The target is a DUF1871 domain-containing protein from Gemmatimonadaceae.

Target sequence: MSDDDAHLIAAVSEVLFARWDPIGAKAMDPAWPRDEYEGYAASVLALVRANASDDVVAELLARIEDHWMGLTPSPLAGRIEVAAQLRAVVRQSRERHG

Starting minibinder sequence: MKKMLYKTAKRLLELLKKDKKALEKLAEKYEDYINEIIEEAESSEDPAEFFVERGDISALIALVIYALENPEEGEELFEEVIEKLKKQ

In silico complex, binder last:
Amino acid sequence: MSDDDAHLIAAVSEVLFARWDPIGAKAMDPAWPRDEYEGYAASVLALVRANASDDVVAELLARIEDHWMGLTPSPLAGRIEVAAQLRAVVRQSRERHG
Amino acid sequence: MKKMLYKTAKRLLELLKKDKKALEKLAEKYEDYINEIIEEAESSEDPAEFFVERGDISALIALVIYALENPEEGEELFEEVIEKLKKQ
């Protein structure tokens, strides 16, 4: 993984933990490792880099919740907000580090 | 994915042993959807293998709920699941 990809993965991972957090890890334990969702970050980053809409990214989040985690998907409006934040952080991270 | 699940399972077991109150909101949030998973596991010949093969966060939440209701049996099962996940 390139250094550029690594810092983008880290940025995506942080948004997934800070804003999405479907298991509620932050509420359970403030010391919970913030890379809990890093395993999903590459798939999310791929869509954001391809300029997928926030709706498409939100759908990926729902598929992760349903298919990979076995959970009922979180509300659409919240997933769209997370998708917008993912789009923003990837754009900002590339401008500042790239 | 099994290595991610292993790390999450270890963290949940630590909370189960140290701070069960931290897990009450998780259990409350998912209780209605998890009972079916627990029933399937109880009818399985090897409940620990059932949870490992299901291999998702919902299986871990089911174990948490079971262990909150069955402290000794639930923790033992949870530890067995973690050992199986470690080996995969």
């Amino acid at each position: 993984m390139s250094d550029d990809d690594a810092h983008l993965i880290a940025a995506v991972s942080e948004v997934l933990f800070a804003r999405w957090d479907p298991i509620g890890a932050k509420a359970m334990d403030p010391a919970w490792p913030r890379d809990e969702y890093e395993g999903y970050a590459a798939s999310v980053l791929a869509l954001v880099r391809a300029n997928a809409s926030d709706d498409v990214v939100a759908e990926l989040l729902a598929r992760i919740e349903d298919h990979w985690m076995g959970l009922t998907p979180s509300p659409l409006a919240g997933r769209i907000e997370v998708a917008a934040q993912l789009r923003a952080v990837v754009r900002q991270s590339r401008e500042r580090h790239g | 994915m099994k290595k991610m699940l292993y790390k999450t399972a270890k963290r949940l077991l630590e909370l189960l042993k140290k701070d069960k109150k931290a897990l009450e909101k998780l259990a409350e949030k998912y209780e209605d959807y998890i009972n079916e998973i627990i029933e399937e596991a109880e009818s399985s010949e090897d409940p620990a293998e059932f949870f490992v093969e299901r291999g998702d966060i919902s299986a871990l939440i089911a174990l948490v709920i079971y262990a909150l209701e069955n402290p000794e049996e639930g923790e033992e099962l949870f530890e067995e699941v973690i050992e199986k996940l470690k080996k995969q």

All structures and binding outcomes described here are computed predictions, not measurements.

## Variant 1

In the binder, methionine 4 changes to isoleucine, threonine 8 to histidine and isoleucine 61 to phenylalanine. Met4 rests on target Gly39 and Tyr40, Thr8 hydrogen-bonds to target Glu36, and Ile61 grazes target Leu71.

Set against the starting design, the first incumbent, the variant shows far inferior predicted binding. No reliable bound arrangement emerges, so the cause is unclear.

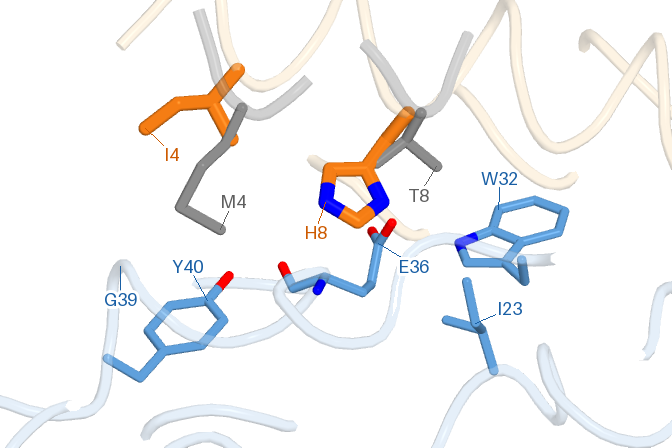
Threonine 8 to histidine and methionine 4 to isoleucine, overlaid on the incumbent's pose, with old side chains gray, new ones orange and target residues, including Glu36 and Tyr40, blue. These views use one predicted model apiece and draw its polar contacts as dashes; the discussion ignores those that don't recur across predictions.

## Variant 2

Methionine 1 changes to leucine, methionine 4 to arginine and isoleucine 57 to methionine. The original methionines cover target Gly39, Tyr40 and Trp68, while Ile57 meets target Met69.

These changes likely make the binder looser than the incumbent. Met57 keeps a backbone hydrogen bond to target Met69, but Leu1 only brushes target Trp68 and Arg4 finds no lasting partner. Lost packing against aromatic rings may be the cost.

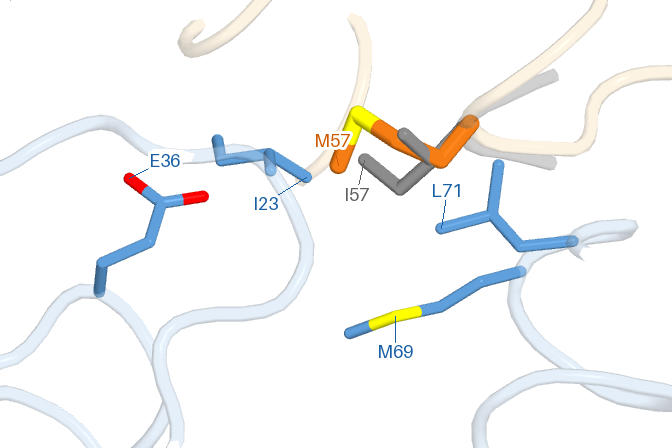
Isoleucine 57 to methionine, beside target Ile23 and Met69.

## Variant 3

Threonine 8 changes to lysine, leucine 12 to isoleucine and tyrosine 30 to phenylalanine. Thr8 bonds to target Glu36, Leu12 lies against target Met28 and Trp32, and Tyr30 hydrogen-bonds to the backbone of target Pro22.

According to the model, this likely diminishes binding greatly. The binder's placement is uncertain, though removing two hydrogen-bonding hydroxyls may contribute.

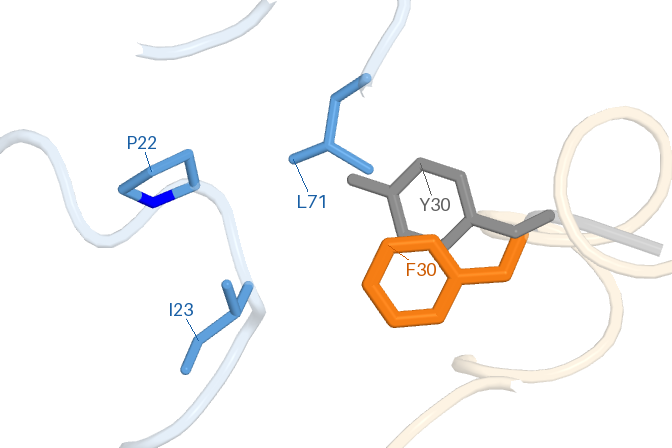
Tyrosine 30 to phenylalanine, near target Pro22, Ile23 and Leu71.

## Variant 4

Alanine 22 changes to phenylalanine, tyrosine 30 to valine and isoleucine 61 to tyrosine. Ala22 touches target Met28, while Tyr30 and, faintly, Ile61 meet target Leu71.

Against the incumbent, predicted binding proves far inferior. No dependable complex is available to show whether added bulk or the lost ring is responsible.

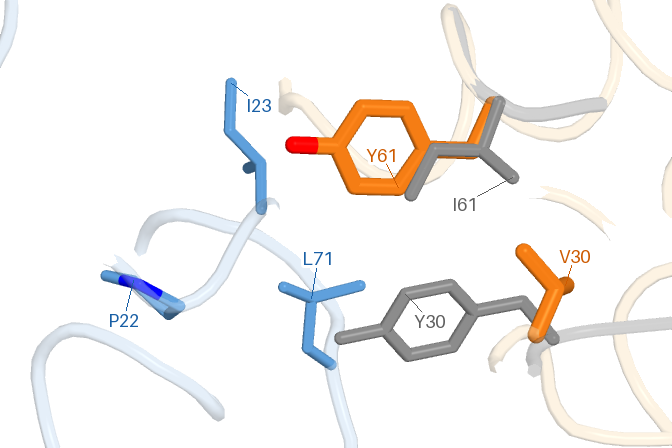
Isoleucine 61 to tyrosine and tyrosine 30 to valine, overlaid on the incumbent's pose near target Pro22 and Leu71.

## Variant 5

Threonine 8 changes to proline, lysine 29 to alanine and tyrosine 30 to histidine. Thr8 engages target Glu36, and Lys29 skims target Pro22, to which Tyr30 bonds.

The binder likely becomes much looser. Its position is unresolved, but proline, which lacks a backbone amide hydrogen, may disrupt the first helix.

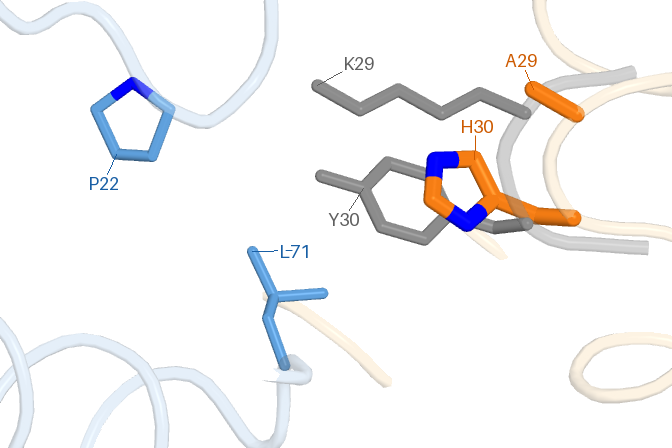
Tyrosine 30 to histidine and lysine 29 to alanine, overlaid on the incumbent's pose near target Pro22 and Leu71.

## Variant 6

Leucine 12 changes to proline, leucine 23 to arginine and leucine 26 to aspartate. All three leucines touch target Met28, Leu23 only lightly.

The model suggests sharply diminished binding and gives no trustworthy complex. Plausibly, proline strains the helix and charges make poor neighbors for a nonpolar methionine.

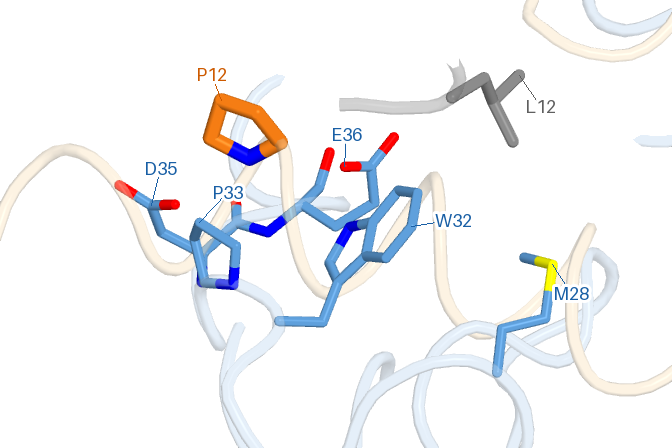
Leucine 12 to proline, overlaid on the incumbent's pose near target Met28 and Trp32.

## Variant 7

Lysine 29 changes to arginine, tyrosine 33 to arginine and aspartate 56 to asparagine. Lys29 and Tyr33 scarcely reach target Pro22 and Thr72, respectively; Asp56 rests on target Met69.

Set against the incumbent, this variant has superior predicted binding and replaces it. Arg29 hydrogen-bonds to the backbone of target Pro22. Arg33 forms a salt bridge with target Asp66, bonds to the backbone of target Gly70 and lies along target Leu71. Asn56 preserves the old packing. Arginine's reach and multiple donors probably suit exposed loop carbonyls, although no change is tested alone.

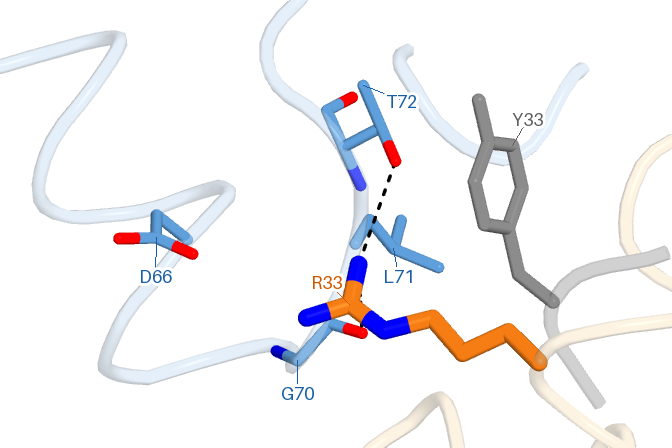
Tyrosine 33 to arginine, among target Asp66, Gly70 and Leu71.

## Variant 8

Leucine 15 changes to methionine, arginine 33 to histidine and isoleucine 61 to glutamate. Leu15 grazes target Met28, Asp29 and Trp32, Arg33 holds target Asp66 and Gly70, and Ile61 brushes target Leu71.

The result is likely a much looser binder than the new incumbent. Met15 settles against target Asp29 and Trp32, but His33 loses both polar links, probably because it is too short. Glu61 also brings charge beside target Leu71.

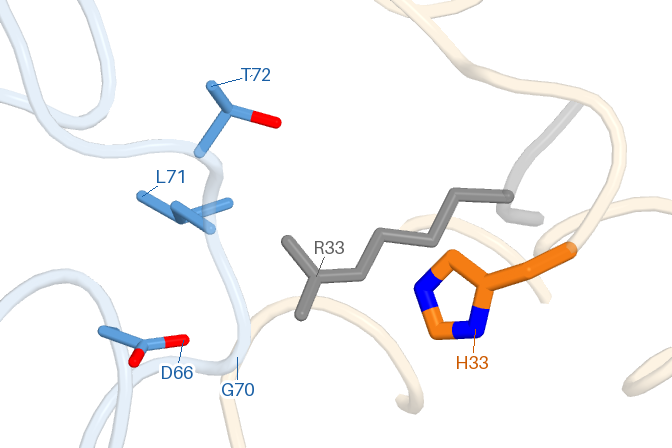
Arginine 33 to histidine, near target Asp66 and Gly70.

## Variant 9

Leucine 23 changes to methionine, arginine 29 to tyrosine and serine 58 to lysine. Leu23 skims target Met28, Arg29 bonds to target Pro22, and Ser58 pairs backbone to backbone with target Met69.

By the model's account, binding likely falls steeply. Tyr29 lies on target Ile23 and Gly24, but both hydrogen bonds disappear, as does binder Arg33's salt bridge. Lysine may be too large where the backbones meet.

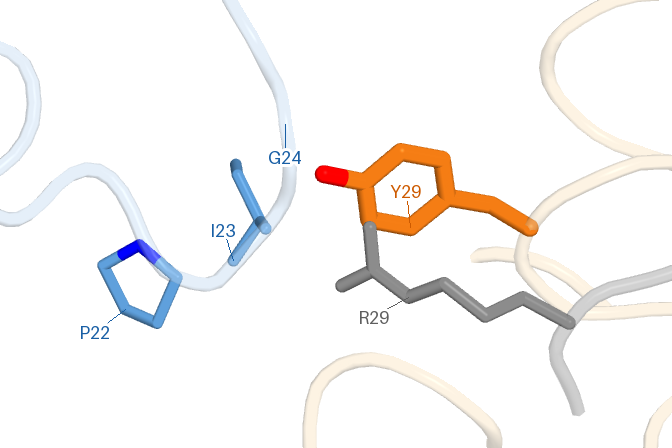
Arginine 29 to tyrosine, beside target Pro22, Ile23 and Gly24.

## Variant 10

Leucine 12 changes to valine, leucine 26 to lysine and arginine 33 to methionine. Both leucines contact target Met28, Leu12 also meets target Trp32, and Arg33 links target Asp66 and Gly70.

Computed binding is far inferior to the incumbent's. Lys26 retains its contact, but Val12 hardly reaches target Trp32 and Met33 makes no polar links. Thinner packing and lost bonds probably compound each other.

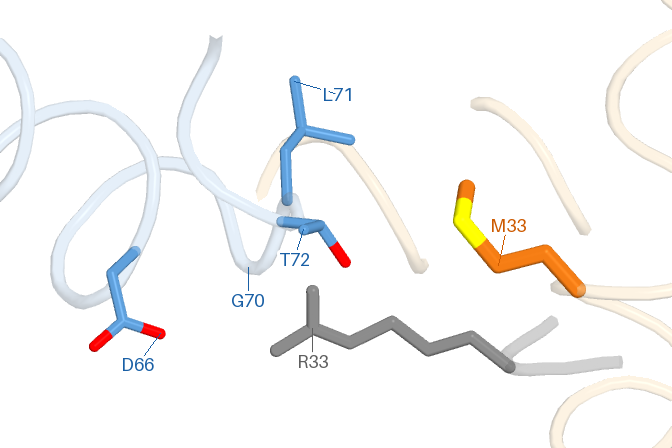
Arginine 33 to methionine, near target Asp66, Gly70 and Leu71.

## Variant 11

Alanine 22 changes to valine, tyrosine 30 to lysine and arginine 33 to tryptophan. Ala22 touches target Met28; the other two lie against target Leu71.

This likely makes a looser binder. Val22 and Trp33 keep those contacts, but Lys30 disengages and the arginine's polar links vanish. Packing alone seems an incomplete substitute.

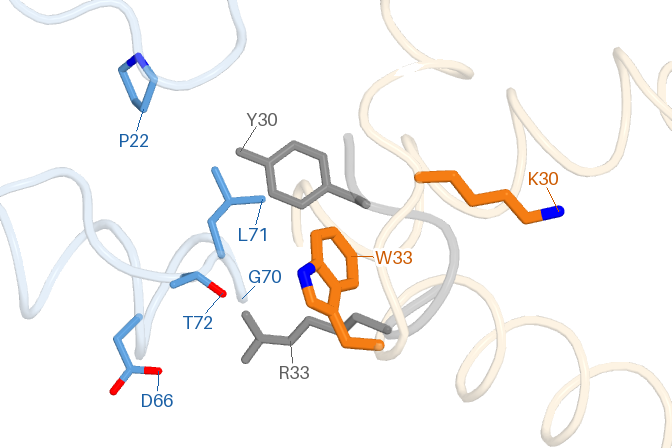
Arginine 33 to tryptophan and tyrosine 30 to lysine, near target Asp66, Gly70 and Leu71.

## Variant 12

Leucine 16 changes to tryptophan, tyrosine 30 to histidine and proline 47 to leucine. Only Tyr30 has a steady partner, target Leu71.

The model indicates that binding is likely enhanced, and all three changes enter the incumbent. His30 touches target Ile23 and Leu71 and hydrogen-bonds to the former's backbone. Binder Arg11 gains salt bridges to target Asp35 and Glu36, while binder Arg33 loses its own, which thus appears dispensable.

The compact polar ring may fit this loop well, and Leu47 may steady the third helix. Histidine also appears in variant 5, so its companions evidently matter.

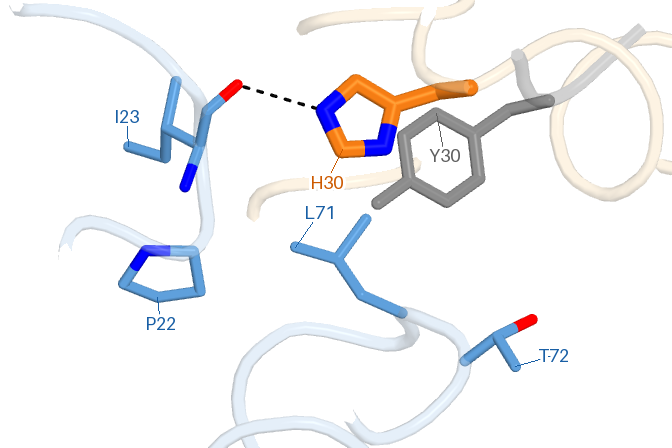
Tyrosine 30 to histidine, beside target Ile23 and Leu71.

## Variant 13

Leucine 12 changes to phenylalanine, isoleucine 34 to valine and serine 58 to alanine. Leu12 now rests only on target Trp32, Ile34 has no stable partner, and Ser58 bonds to the target backbone at Met69 and Gly70.

Compared with the incumbent, the variant has superior predicted binding and takes its place. Phe12 spans target Met28 and Trp32, perhaps filling this nonpolar patch more fully. Ala58 gives up the bond to target Gly70 but keeps the backbone pairing, suggesting that the hydroxyl is unnecessary.

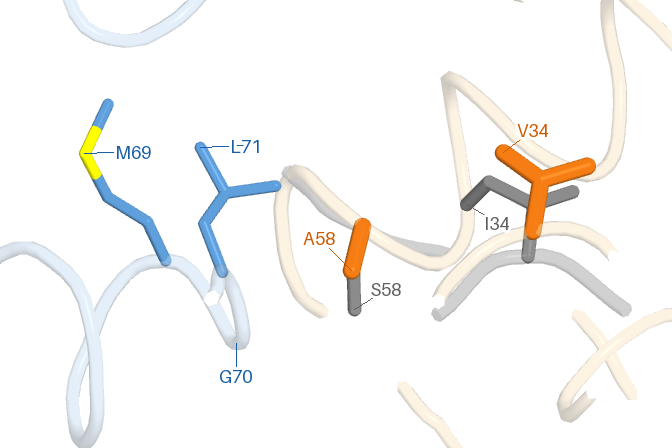
Serine 58 to alanine and isoleucine 34 to valine, with target Met69, Gly70 and Leu71.

## Variant 14

Arginine 11 changes to isoleucine, lysine 25 to methionine and arginine 33 to proline. Arg11 pairs with target Asp35 and Glu36, Lys25 bonds to the backbone of target Ala27, and Arg33 to target Gly70 and Thr72.

These changes likely loosen binding greatly. Ile11 still covers target Trp32 and Pro33, but all those polar links disappear. Their loss probably matters, and proline may also distort the second helix.

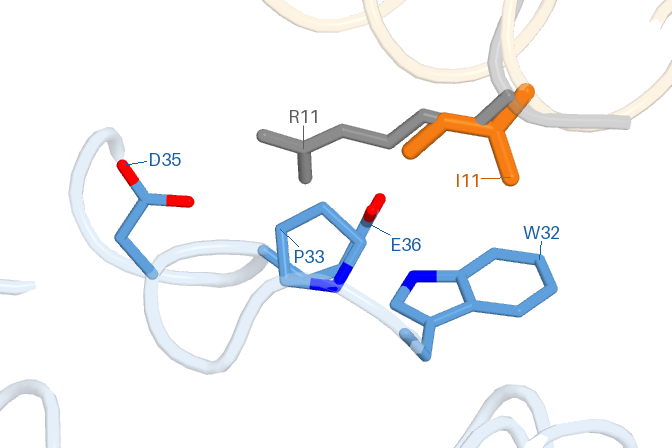
Arginine 11 to isoleucine, near target Trp32, Asp35 and Glu36.

## Variant 15

Methionine 4 changes to alanine, lysine 7 to asparagine and lysine 25 to glutamate. Met4 covers target Gly39 and Tyr40, Lys7 grazes target Asp35, and Lys25 bonds to target Ala27.

The model points to diminished binding. Those contacts go, along with binder Arg11's salt bridges. Alanine is probably too small, and less positive charge may suit this acidic surface poorly.

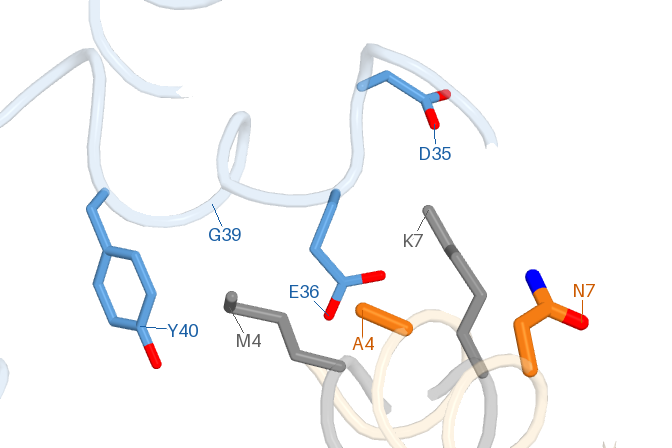
Methionine 4 to alanine and lysine 7 to asparagine, near target Asp35, Gly39 and Tyr40.

## Variant 16

Leucine 15 changes to phenylalanine, leucine 26 to methionine and asparagine 56 to glutamine. Leu15 lies on target Met28, Asp29 and Trp32, Leu26 on target Met28, and Asn56 on target Met69.

Predicted binding is about the same as that of the incumbent, which stays. The packing survives, Met26 also reaches target Ile23, and Gln56 bonds to the backbone of target His67. Hydrogen bonds lost from binder Lys25 and Arg29 may offset these gains.

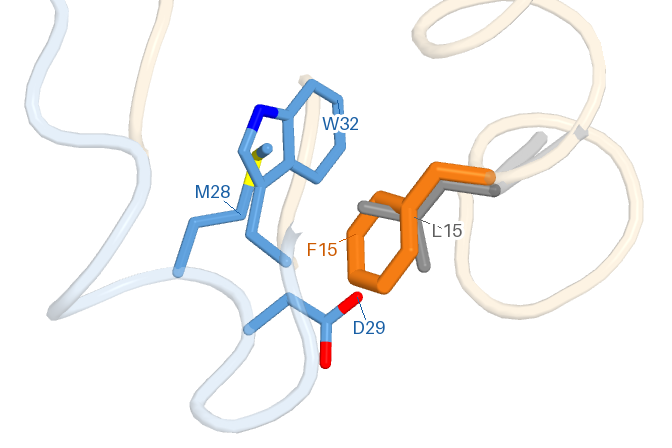
Leucine 15 to phenylalanine, beside target Met28, Asp29 and Trp32.

## Variant 17

Methionine 4 changes to phenylalanine, leucine 15 to alanine and asparagine 56 to tyrosine. Their target partners include Tyr40, Trp32 and Met69, respectively.

The binder is likely far looser. Tyr56 stays in contact, but Phe4 misses target Tyr40, Ala15 only skims target Trp32, and binder Lys25 and Arg29 lose their hydrogen bonds. Reduced packing along the first helix is a plausible cause.

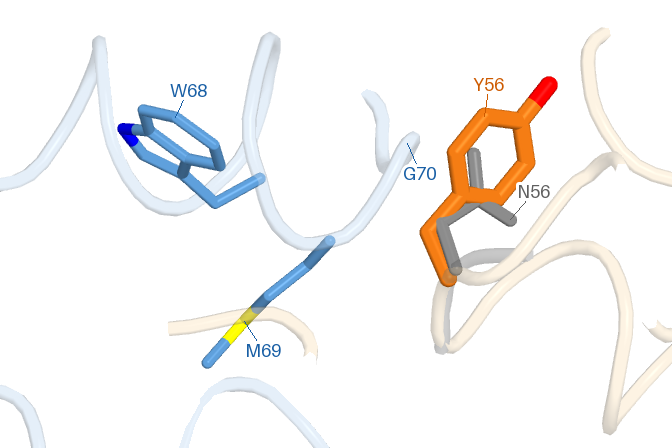
Asparagine 56 to tyrosine, near target Trp68, Met69 and Gly70.

## What the target wants

The best design is variant 13, which also carries the changes of variants 7 and 12 and is predicted to bind far better than the start.

Final sequence: MKKMLYKTAKRFLELWKKDKKALEKLAERHEDRVNEIIEEAESSEDLAEFFVERGNIAALIALVIYALENPEEGEELFEEVIEKLKKQ

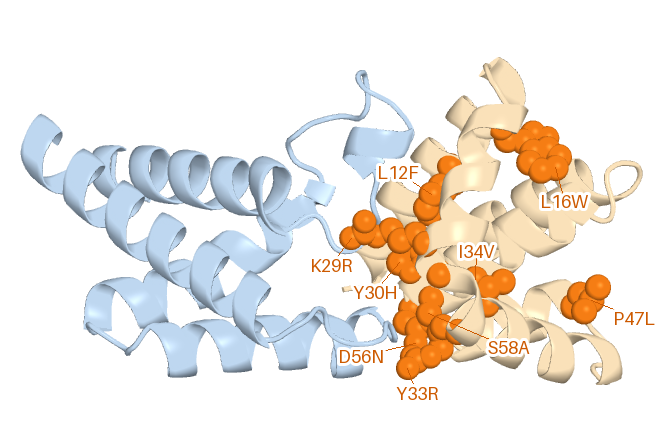
The final complex, with the target pale blue, the binder pale orange and side chains that differ from the start as orange spheres.

The predictions favor substantial nonpolar side chains at binder positions 12, 15 and 26, around target Met28 and Trp32, and methionine at position 4, against target Gly39 and Tyr40. Nearby, they favor binder Thr8 facing target Glu36, and Arg11 bridging target Asp35 and Glu36.

Along the second helix, they favor hydrogen-bond donors that reach the target backbone: Lys25, Arg29, His30 and Arg33. Binder positions 57 and 58 pair with the backbone of target Met69, with a small side chain preferred at 58.

Because the changes come in groups, each preference is an inference. On that basis, the predictions argue against proline in the contacting helices, charges around target Met28, smaller side chains at binder positions 4, 12 and 15, and replacing the arginines at 11, 29 and 33.